The target is a DUF3077 domain-containing protein from Pseudomonadaceae.

Target sequence: MTGLDSDCKEALRYAIRNCPARTTGQLAAIDYAERAIRHGLNALSPLEQKTLALELGFWLTHYQRIQECSAPGPADVETAQTPALSPTSKID

Starting antibody Fv, numbered sequentially along each chain: VH: EVQLVESGGGLVQPGGSLRLSCATSGFTFSDYEMSWVRQPPGKALEWLGFIRSRYISYTTEYSASVKGRFSISRDNSQSILYLQMNTLRAEDSATYYCARDGDSGFGMQYWGQGTSVTVSS VL: DIVMTQSPSSLAVSAGEKVTMSCKSSQSLKLKFFGLNQLAWYQQKPGQSPKLLIYWASVRASGVPDRFTGSGSGTDFTLTINGVQAEDLAVYYCKQFKKGYTFGGGTKLELK

Folding the sequences together gives this model.
């Protein structure tokens, strides 16, 4: 259980779930993230950590944005939790 | 090959509305976030908003400068991105670009050639 | 909102010289996880659409020559062109991607 805190593990799980897994780099990064969840970042070489960060960085950033919008506090939290607020399209 | 082509620009009076289109090809449109960026003549780039991919349920985010006046939508069956601009002002005069987003760590890797919007009486 | 400030607004150099330009953000751009910086650089040549140069502050986009180097962390970032060439004449924009996007005001590069 040593290595990653709970929030970091959830960020990695979010990234694994949402990464398209289309390229060799993406597949490798998913494997590295799974190892990091189980065994901590020290189970990865420096190059593997870099690959994980670059390939999953988009999803890690998106996770952080979601967490910041969902934090308890101002009235904007209710608006931020509304699903799929795409504008109604005039193109339908 | 990836292509993005904006259309629908033109001359419009203050307070008017205009809808821009961005026709896309060469990639799976629903897998990508799409952004709108504008540039007034001789001025800096200004991000307007994006619409996310199917992986994030096509949610939108807007810059403060256009929130409430502009809206972004997408037609995933036709691979077309839209920008609806309402209550137009002179400061909205610019070249408007669409861009494919989110593939290179939030880099906008592919851009259209832009469409010109002029708001004047 | 995050304010992005670029300096200088313009500069002129001779071909082959080293150029540096600055981008500063009003908030730290470090990602909570893994210490990545949520900053990109774009190049826009006259009459053209912008082109992605650098993302994650220091990672060159595909096809970008290695004379372009991004560096910095937190609030202070630098784009370096080591050995400027004629085709590098452009306006350079930084962009934060921590909270929405914000472009800087640009740095215009000219040859003497």
């Amino acid at each position: 259980m040593t290595g990653l805190d709970s929030d970091c593990k959830e960020a990695l799980r979010y990234a694994i779930r949402n990464c398209p897994a289309r390229t060799t780099g993406q597949l490798a990064a998913i494997d590295y993230a799974e190892r990091a969840i189980r065994h901590g970042l020290n189970a990865l070489s420096p190059l593997e950590q870099k690959t994980l960060a670059l390939e999953l960085g988009f999803w890690l950033t998106h996770y952080q944005r979601i967490q910041e919008c969902s934090a308890p506090g101002p009235a904007d939290v209710e608006t931020a939790q509304t699903p799929a607020l795409s504008p109604t399209s005039k193109i339908d | 090959e990836v292509q993005l082509v904006e259309s629908g620009g033109g001359l419009v009076q203050p307070g008017g509305s205009l809808r821009l289109s961005c026709a896309t090809s060469g990639f799976t449109f629903s897998d990508y976030e799409m952004s709108w960026v504008r540039q007034p003549p001789g001025k800096a780039l200004e991000w307007l908003g994006f619409i996310r991919s199917r992986y994030i349920s096509y949610t939108t985010e807007y810059s403060a400068s256009v929130k409430g006046r502009f809206s972004i939508s997408r037609d995933n069956s036709q691979s077309i991105l839209y920008l609806q601009m309402n209550t137009l002002r002179a400061e909205d005069s610019a070249t408007y670009y669409c861009a494919r987003d989110g593939d290179s760590g939030f880099g906008m890797q592919y851009w259209g050639q832009g469409t010109s919007v002029t708001v004047s009486s | 909102d995050i304010v992005m400030t670029q300096s200088p607004s313009s500069l002129a150099v001779s071909a082959g010289e080293k150029v540096t330009m600055s981008c500063k953000s009003s908030q730290s751009l470090k990602l909570k996880f893994f210490g990545l910086n949520q900053l990109a650089w774009y190049q826009q040549k006259p009459g053209q659409s912008p082109k992605l140069l650098i993302y994650w502050a220091s990672v060159r986009a595909s096809g970008v020559p290695d004379r372009f180097t991004g560096s910095g962390s937190g609030t202070d970032f630098t784009l370096t062109i080591n050995g400027v060439q004629a085709e590098d004449l452009a306006v350079y924009y930084c962009k934060q991607f921590k909270k929405g996007y914000t472009f800087g005001g640009g740095t215009k590069l000219e040859l003497k």

All structures and outcomes here are computed predictions, untested by experiment.

## Trial 1: CDR-H2 and CDR-L3

Would one anticipate VH Tyr58Asp with VL Phe97Leu and Gly100Glu to bind less well than the parent sequence, the best design so far?

Prediction: Yes, weaker binding is anticipated. In the parent, VL Phe97 makes a backbone hydrogen bond to target Arg65, VL Gly100 grazes that arginine, and VH Tyr58 has no lasting contact. The variant cannot be placed reliably on the target, so the cause is unclear.

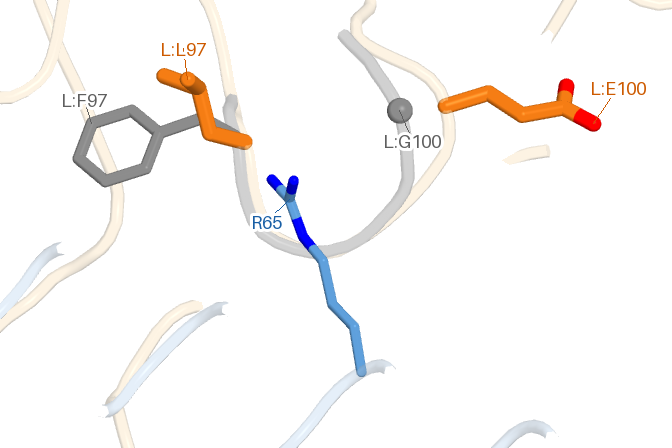
VL Gly100Glu and Phe97Leu near target Arg65, laid onto the earlier pose, with old side chains gray, new ones orange and target residues blue. Each close-up shows one of several predicted models, with close polar atoms joined by dashes; the discussion ignores those that don't recur across predictions.

## Trial 2: CDR-L1

Might VL Phe33Val be expected to bind more poorly?

Prediction: Yes, poorer binding is expected. The phenylalanine rests against target Cys8, Ala11, Leu60 and Tyr63. Valine is also hydrophobic but probably too short to span this patch, and no dependable binding mode emerges.

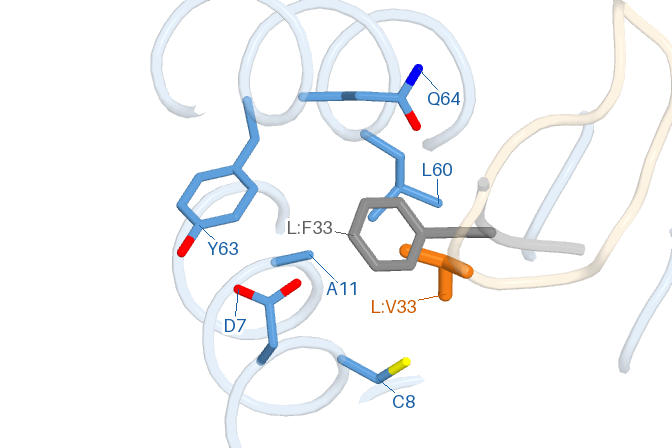
VL Phe33Val with target Cys8, Ala11, Leu60 and Tyr63.

## Trial 3: CDR-L3

Is VL Lys98Tyr worth making?

Prediction: Probably not; binding is predicted to fall. VL Lys98 has a backbone hydrogen bond to target Arg65, and with tyrosine the placement of the antibody becomes uncertain. The contacts do not explain why.

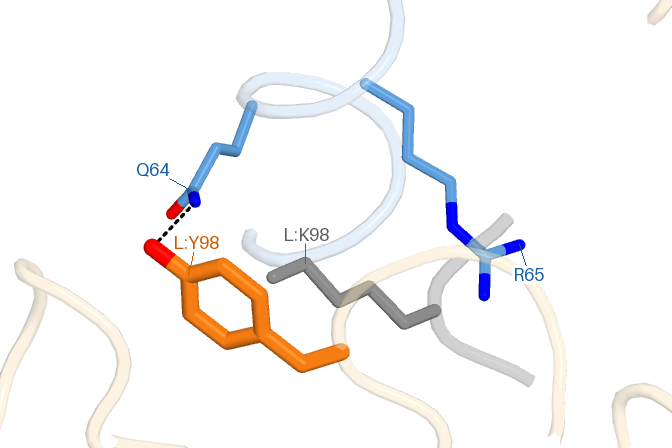
VL Lys98Tyr beside target Gln64 and Arg65.

## Trial 4: CDR-H1 and CDR-H3

Do VH Tyr32Phe, Glu33Asp and Gly102Phe together damage the interface?

Prediction: Yes, binding likely suffers in the model. VH Glu33 lies against target Phe58, which VH Gly102 also brushes, while VH Tyr32 just reaches target Arg22. A new ring might crowd Phe58, but without a trustworthy structure no single mutation can be blamed.

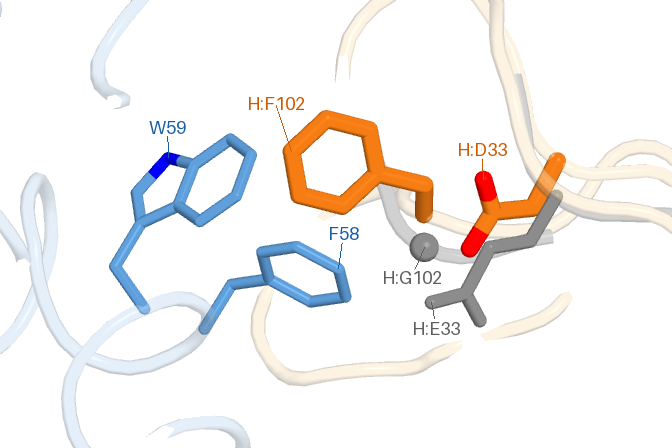
VH Gly102Phe and Glu33Asp near target Phe58 and Trp59.

## Trial 5: CDR-H1

Is VH Glu33Lys likely to hurt the interaction?

Prediction: Yes, it is expected to hurt. The mutation reverses the charge of a side chain touching target Phe58, and again the complex is poorly defined. The glutamate has no salt bridge to the target to lose, so the reason remains open.

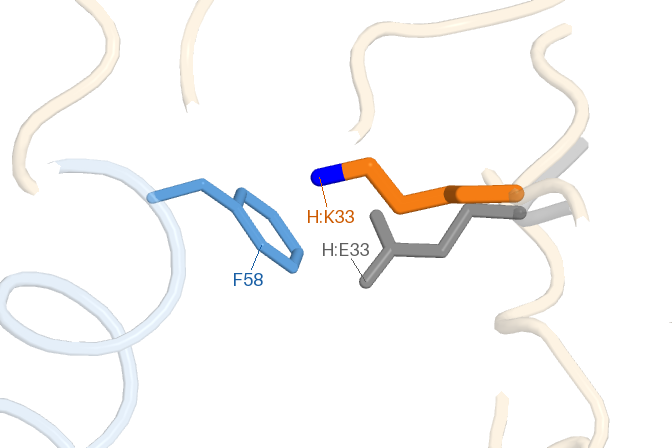
VH Glu33Lys beside target Phe58.

## Trial 6: CDR-H3

Would one anticipate weaker binding from VH Phe106Tyr?

Prediction: No, comparable binding is anticipated. Tyrosine keeps the ring's contacts with target Phe58 and Thr61, and also touches and hydrogen bonds to target Arg65. As the pose shifts, VH Tyr55 gains a hydrogen bond to target Arg22, but VH Arg54 brings its positive charge near that same arginine. These effects may cancel, and the parent sequence stays.

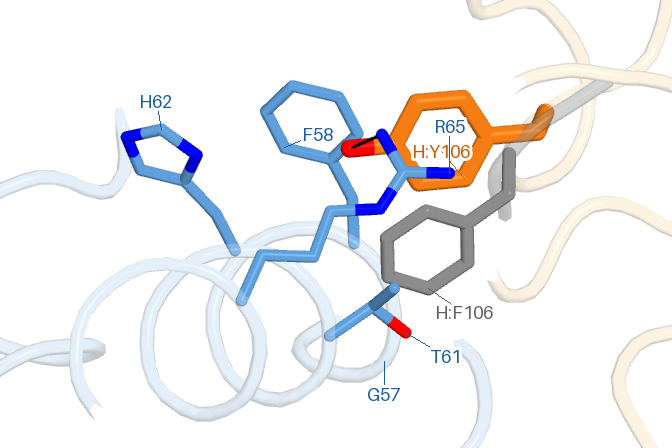
VH Phe106Tyr with target Phe58, Thr61 and Arg65.

## Trial 7: CDR-L1

Might VL Phe33Tyr be expected to bind more poorly?

Prediction: No, it is expected to bind better. The pose adjusts, and the ring still covers target Cys8, Ala11, Leu60 and Tyr63 while adding contact and a hydrogen bond with target Asp7. Tyrosine seems to suit a hydrophobic patch with an acidic rim, since its hydroxyl can donate to the carboxylate. This variant becomes the parent sequence.

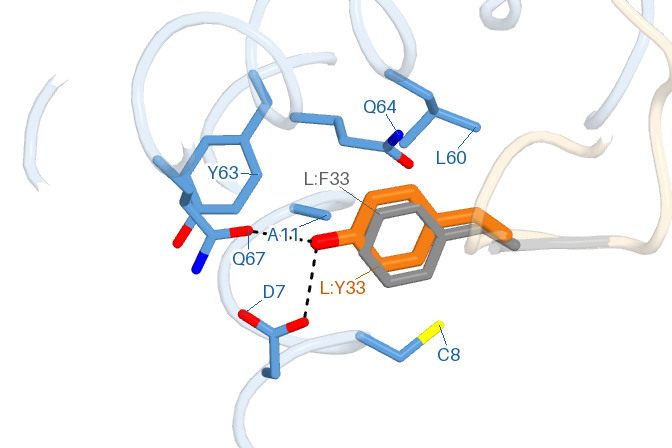
VL Phe33Tyr with target Asp7, Cys8, Ala11, Leu60 and Tyr63.

## Trial 8: CDR-L2

Is VL Val59Met worth making?

Prediction: Probably not; a drop in binding is predicted. Valine sits against target Leu54, whereas the longer methionine meets target Lys50 in a shifted pose. VL Trp56 also leaves Leu54, and VL Tyr55 takes up contact with it. The original hydrophobic fit around this leucine appears to be the better one.

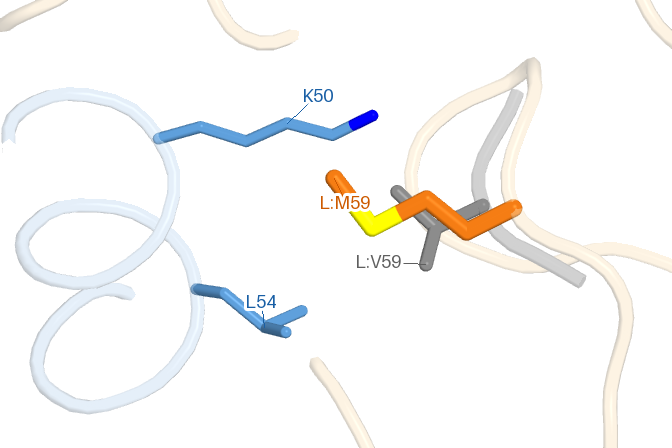
VL Val59Met with target Lys50 and Leu54.

## Trial 9: CDR-H2 and CDR-L1

Do VH Tyr55Ala and VL Phe34Ile damage the interface?

Prediction: Yes, modelled binding suffers. VH Ala55 keeps target Trp59 but loses Pro20. VL Ile34 retains target Leu52, Ala53 and Leu60 but no longer reaches Leu12 or Leu41. With the pose altered, VL Tyr33 touches target Gln64 and loses its hydrogen bond to Asp7. Both smaller side chains cover less hydrophobic surface, so either could be responsible.

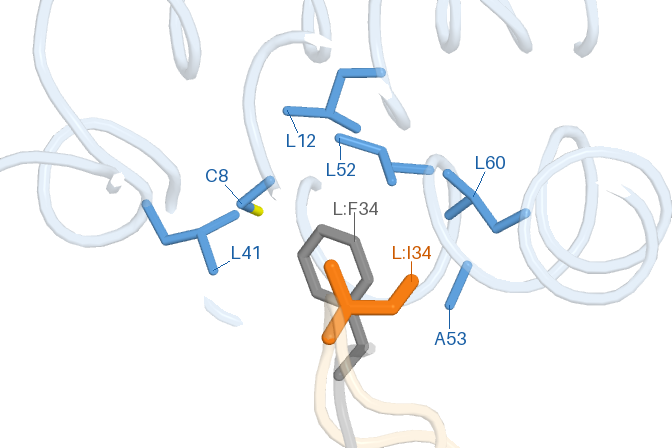
VL Phe34Ile among target Leu12, Leu41, Leu52, Ala53 and Leu60.

## Trial 10: CDR-H2, CDR-L1 and CDR-L3

Are VH Ile56Leu, VL Tyr33Phe and VL Lys98Tyr likely to hurt the interaction?

Prediction: Yes, they are expected to hurt it. The antibody shifts, and VH Leu56 keeps target Trp59 and His62 but loses Phe58. VL Phe33 gives up the hydrogen bond to target Asp7. VL Tyr98 meets target Gln64 and hydrogen bonds to Glu68, where lysine only skimmed Arg65. Each VL choice has already fared worse in a single-residue comparison, so the leucine need not be at fault.

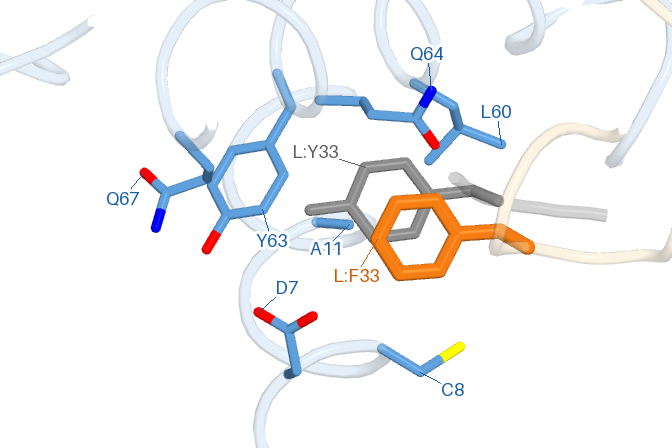
VL Tyr33Phe with target Asp7, Cys8, Ala11, Leu60 and Tyr63.

## Trial 11: CDR-H2 and CDR-L1

Would one anticipate weaker binding from VH Phe50Tyr and Ile56Thr with VL Tyr33Phe?

Prediction: Yes, much weaker binding is anticipated. VH Phe50 only grazes target Arg65, but VH Ile56 nestles against target Phe58, Trp59 and His62, which may suit a small, polar threonine poorly. The VL mutation removes the hydroxyl that pairs with target Asp7. The model finds no reliable arrangement, so these explanations are tentative.

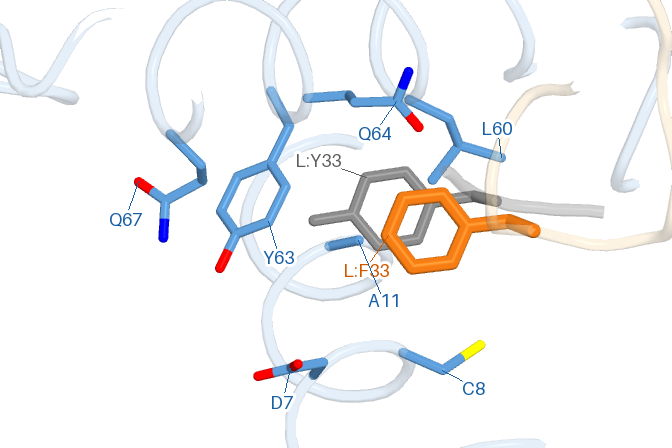
VL Tyr33Phe near target Asp7, Leu60 and Tyr63.

## Trial 12: CDR-H3 and CDR-L1

Might VH Phe106Val with VL Gln38Asn be expected to bind more poorly?

Prediction: No, much better binding is expected. VH Val106 has no persistent contact where phenylalanine touched target Phe58 and Thr61, and VH Glu33 also leaves Phe58. However, VL Asn38 hydrogen bonds to target Thr61, which glutamine scarcely met. The smaller side chains may let the antibody settle differently around this threonine, though their contributions cannot be separated. Both enter the parent sequence.

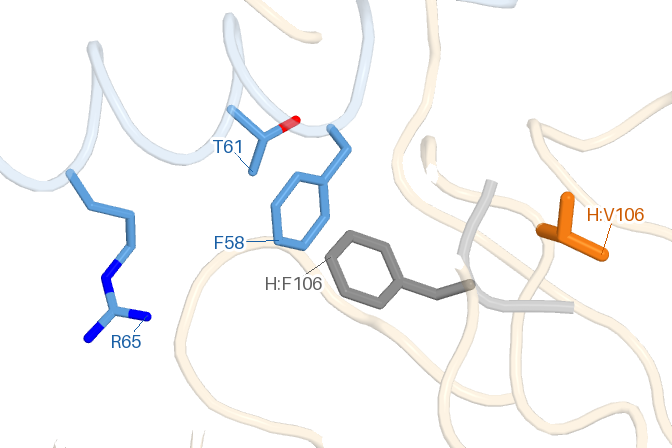
VH Phe106Val with target Phe58, Thr61 and Arg65.

## Trial 13: CDR-L1 and CDR-L2

Are VL Tyr33Phe and Val59Ile worth making?

Prediction: Probably not; binding is predicted to fall sharply. Isoleucine preserves the contact with target Leu54, but phenylalanine forfeits the hydrogen bond to target Asp7. In the shifted pose, VL Phe34 slips off target Cys8 and VH Asp31 no longer lies snugly against target Arg22. The missing hydroxyl plausibly contributes, although isoleucine may share the cost.

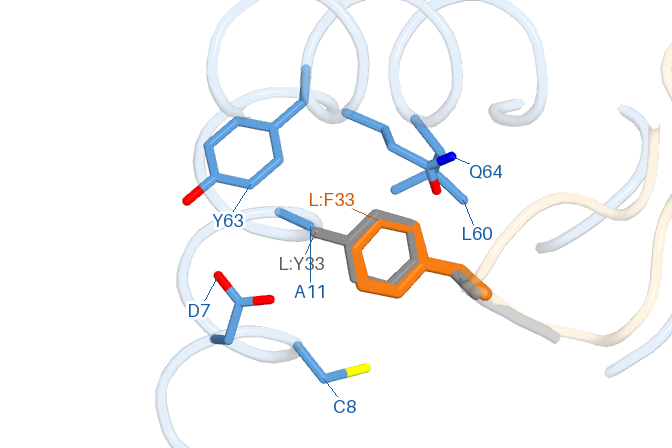
VL Tyr33Phe with target Asp7, Cys8, Ala11, Leu60 and Tyr63.

## Trial 14: CDR-H2 and CDR-H3

Do VH Ile56Arg, Tyr58Ser and Asp103Gln damage the interface?

Prediction: Yes, modelled binding suffers badly. VH Arg56 leaves target Phe58 and Trp59 and hydrogen bonds to Tyr14, Asn18 and His62. VH Gln103 trades a salt bridge with target Arg22 for contact with Pro20 and a backbone hydrogen bond to Trp59. VH position 58 stays out of steady contact.

The shift also loosens VH Asp31 from target Arg22, VH Tyr55 from target Trp59, and VL Phe34 from target Cys8. The new hydrogen bonds apparently cannot repay the lost packing and charge pairing.

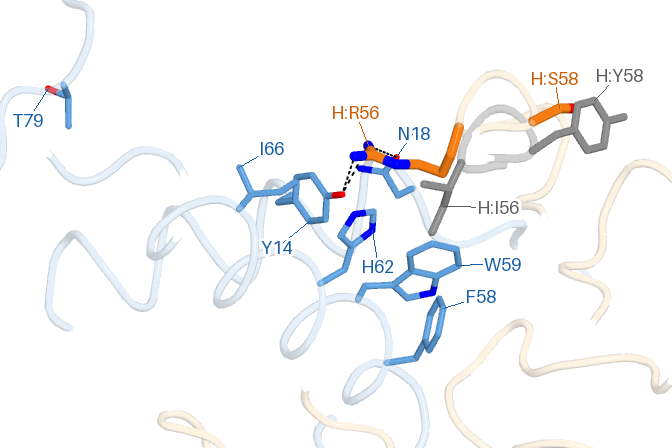
VH Ile56Arg and Tyr58Ser with target Tyr14, Asn18, Phe58, Trp59 and His62.

## Trial 15: CDR-H2, CDR-H3 and CDR-L1

Are VH Ile56Val, VH Ser104Gly and VL Leu31Arg likely to hurt the interaction?

Prediction: Yes, they are expected to hurt it greatly. VH Val56 loses target Phe58, and VH Gly104 drops serine's faint contacts with target Gln26, Leu54, Glu55 and Phe58. VL Arg31 keeps target Leu60 and Thr61, loses Gln64, and hydrogen bonds to the backbone of Ala53 and Gly57.

The pose moves, breaking the salt bridge from VH Glu61 to target Arg65 and parting VL Phe34 from target Ala53 and VL Val59 from target Leu54. New contacts, such as VL Leu36 with target Leu54, seem not to compensate. No mutation is singled out.

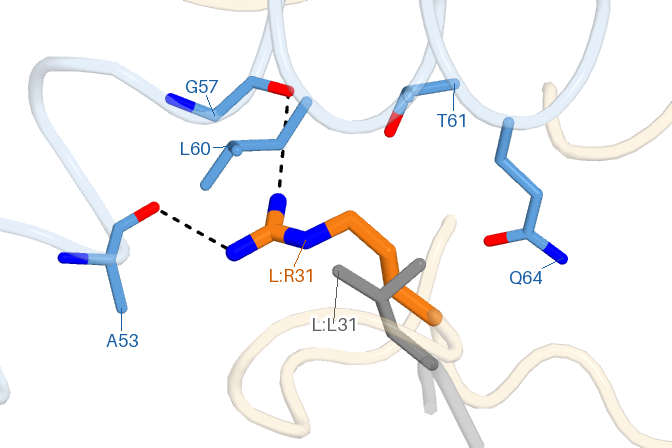
VL Leu31Arg with target Ala53, Gly57, Leu60, Thr61 and Gln64.

## Trial 16: CDR-H2, CDR-H3 and CDR-L3

Would one anticipate weaker binding from VH Ile56Leu and Asp101Ser with VL Lys99Arg?

Prediction: No, one would anticipate better binding. This time VH Leu56 keeps target Phe58 as well as Trp59 and His62, and a shift brings VH Val106 against Phe58. VH position 101 has no steady contact before or after, while VL Arg99 brushes target Glu68 in addition to Arg65. Fuller coverage of Phe58 may explain the gain, but the credit belongs to the set, which joins the parent sequence.

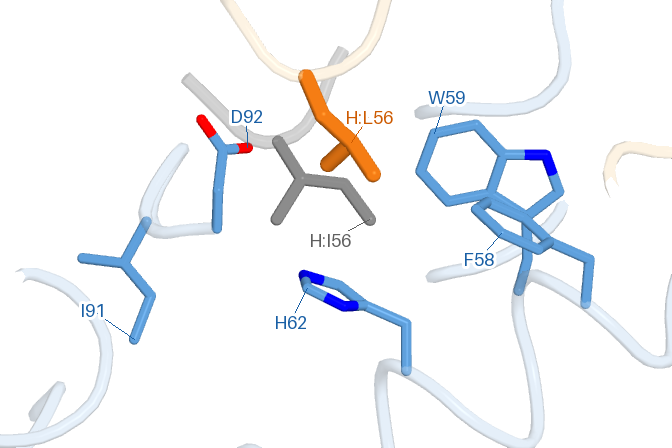
VH Ile56Leu against target Phe58, Trp59 and His62.

## Trial 17: CDR-L1

Might VL Tyr33Val be expected to bind more poorly?

Prediction: Yes, poorer binding is expected. Valine keeps target Cys8 and Leu60 but loses Ala11, Tyr63 and the hydrogen bond to Asp7. Neighbouring VL Phe34 also loses target Cys8 and Leu12, suggesting that the ring at position 33 helps seat the loop.

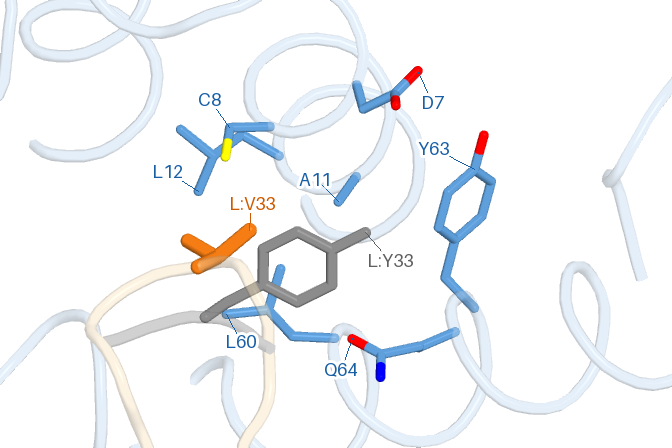
VL Tyr33Val with target Asp7, Cys8, Ala11, Leu12, Leu60 and Tyr63.

## What the predictions favor

The best design comes from trial 16 and is predicted to bind far better than the start, with a confidently modelled interface. It carries VH Ile56Leu, Asp101Ser and Phe106Val, and VL Phe33Tyr, Gln38Asn and Lys99Arg.

Final sequence: VH: EVQLVESGGGLVQPGGSLRLSCATSGFTFSDYEMSWVRQPPGKALEWLGFIRSRYLSYTTEYSASVKGRFSISRDNSQSILYLQMNTLRAEDSATYYCARSGDSGVGMQYWGQGTSVTVSS VL: DIVMTQSPSSLAVSAGEKVTMSCKSSQSLKLKYFGLNNLAWYQQKPGQSPKLLIYWASVRASGVPDRFTGSGSGTDFTLTINGVQAEDLAVYYCKQFKRGYTFGGGTKLELK

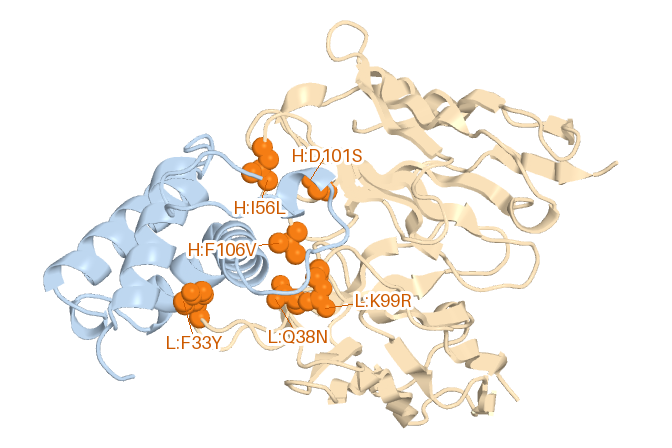
The whole final complex, with the target pale blue, the binder pale orange and side chains that differ from the start as orange spheres.

The predictions favor aromatic rings in CDR-L1 over the target's hydrophobic helical surface. Tyrosine at VL 33 has the clearest support, covering the patch around target Leu60 and Tyr63 while hydrogen bonding to Asp7. Beside it, VL Phe34 reaches target Leu12, Leu41 and Leu52, and VL Leu31 lies along target Leu60 and Thr61. In CDR-L2, VL Trp56 and Val59 hold target Leu54.

Target Phe58 and Trp59 appear to suit leucine or isoleucine at VH 56, with VH Tyr55 spanning target Trp59 and Pro20. Valine at VH 106 and asparagine at VL 38 are favored as a pair, the latter hydrogen bonding to target Thr61. Salt bridges complete the modelled interface: VH Asp31 with target Arg22, VH Glu61 with target Arg65, and VL Lys32 with target Asp7.

The predictions argue against valine at VL 33, methionine at VL 59, tyrosine at VL 98 and lysine at VH 33. With less certainty, because the mutations come in groups, they also discourage shrinking VL Phe34 or VH Tyr55, and putting arginine at VH 56 or VL 31, where extra hydrogen bonds come with lost hydrophobic contact.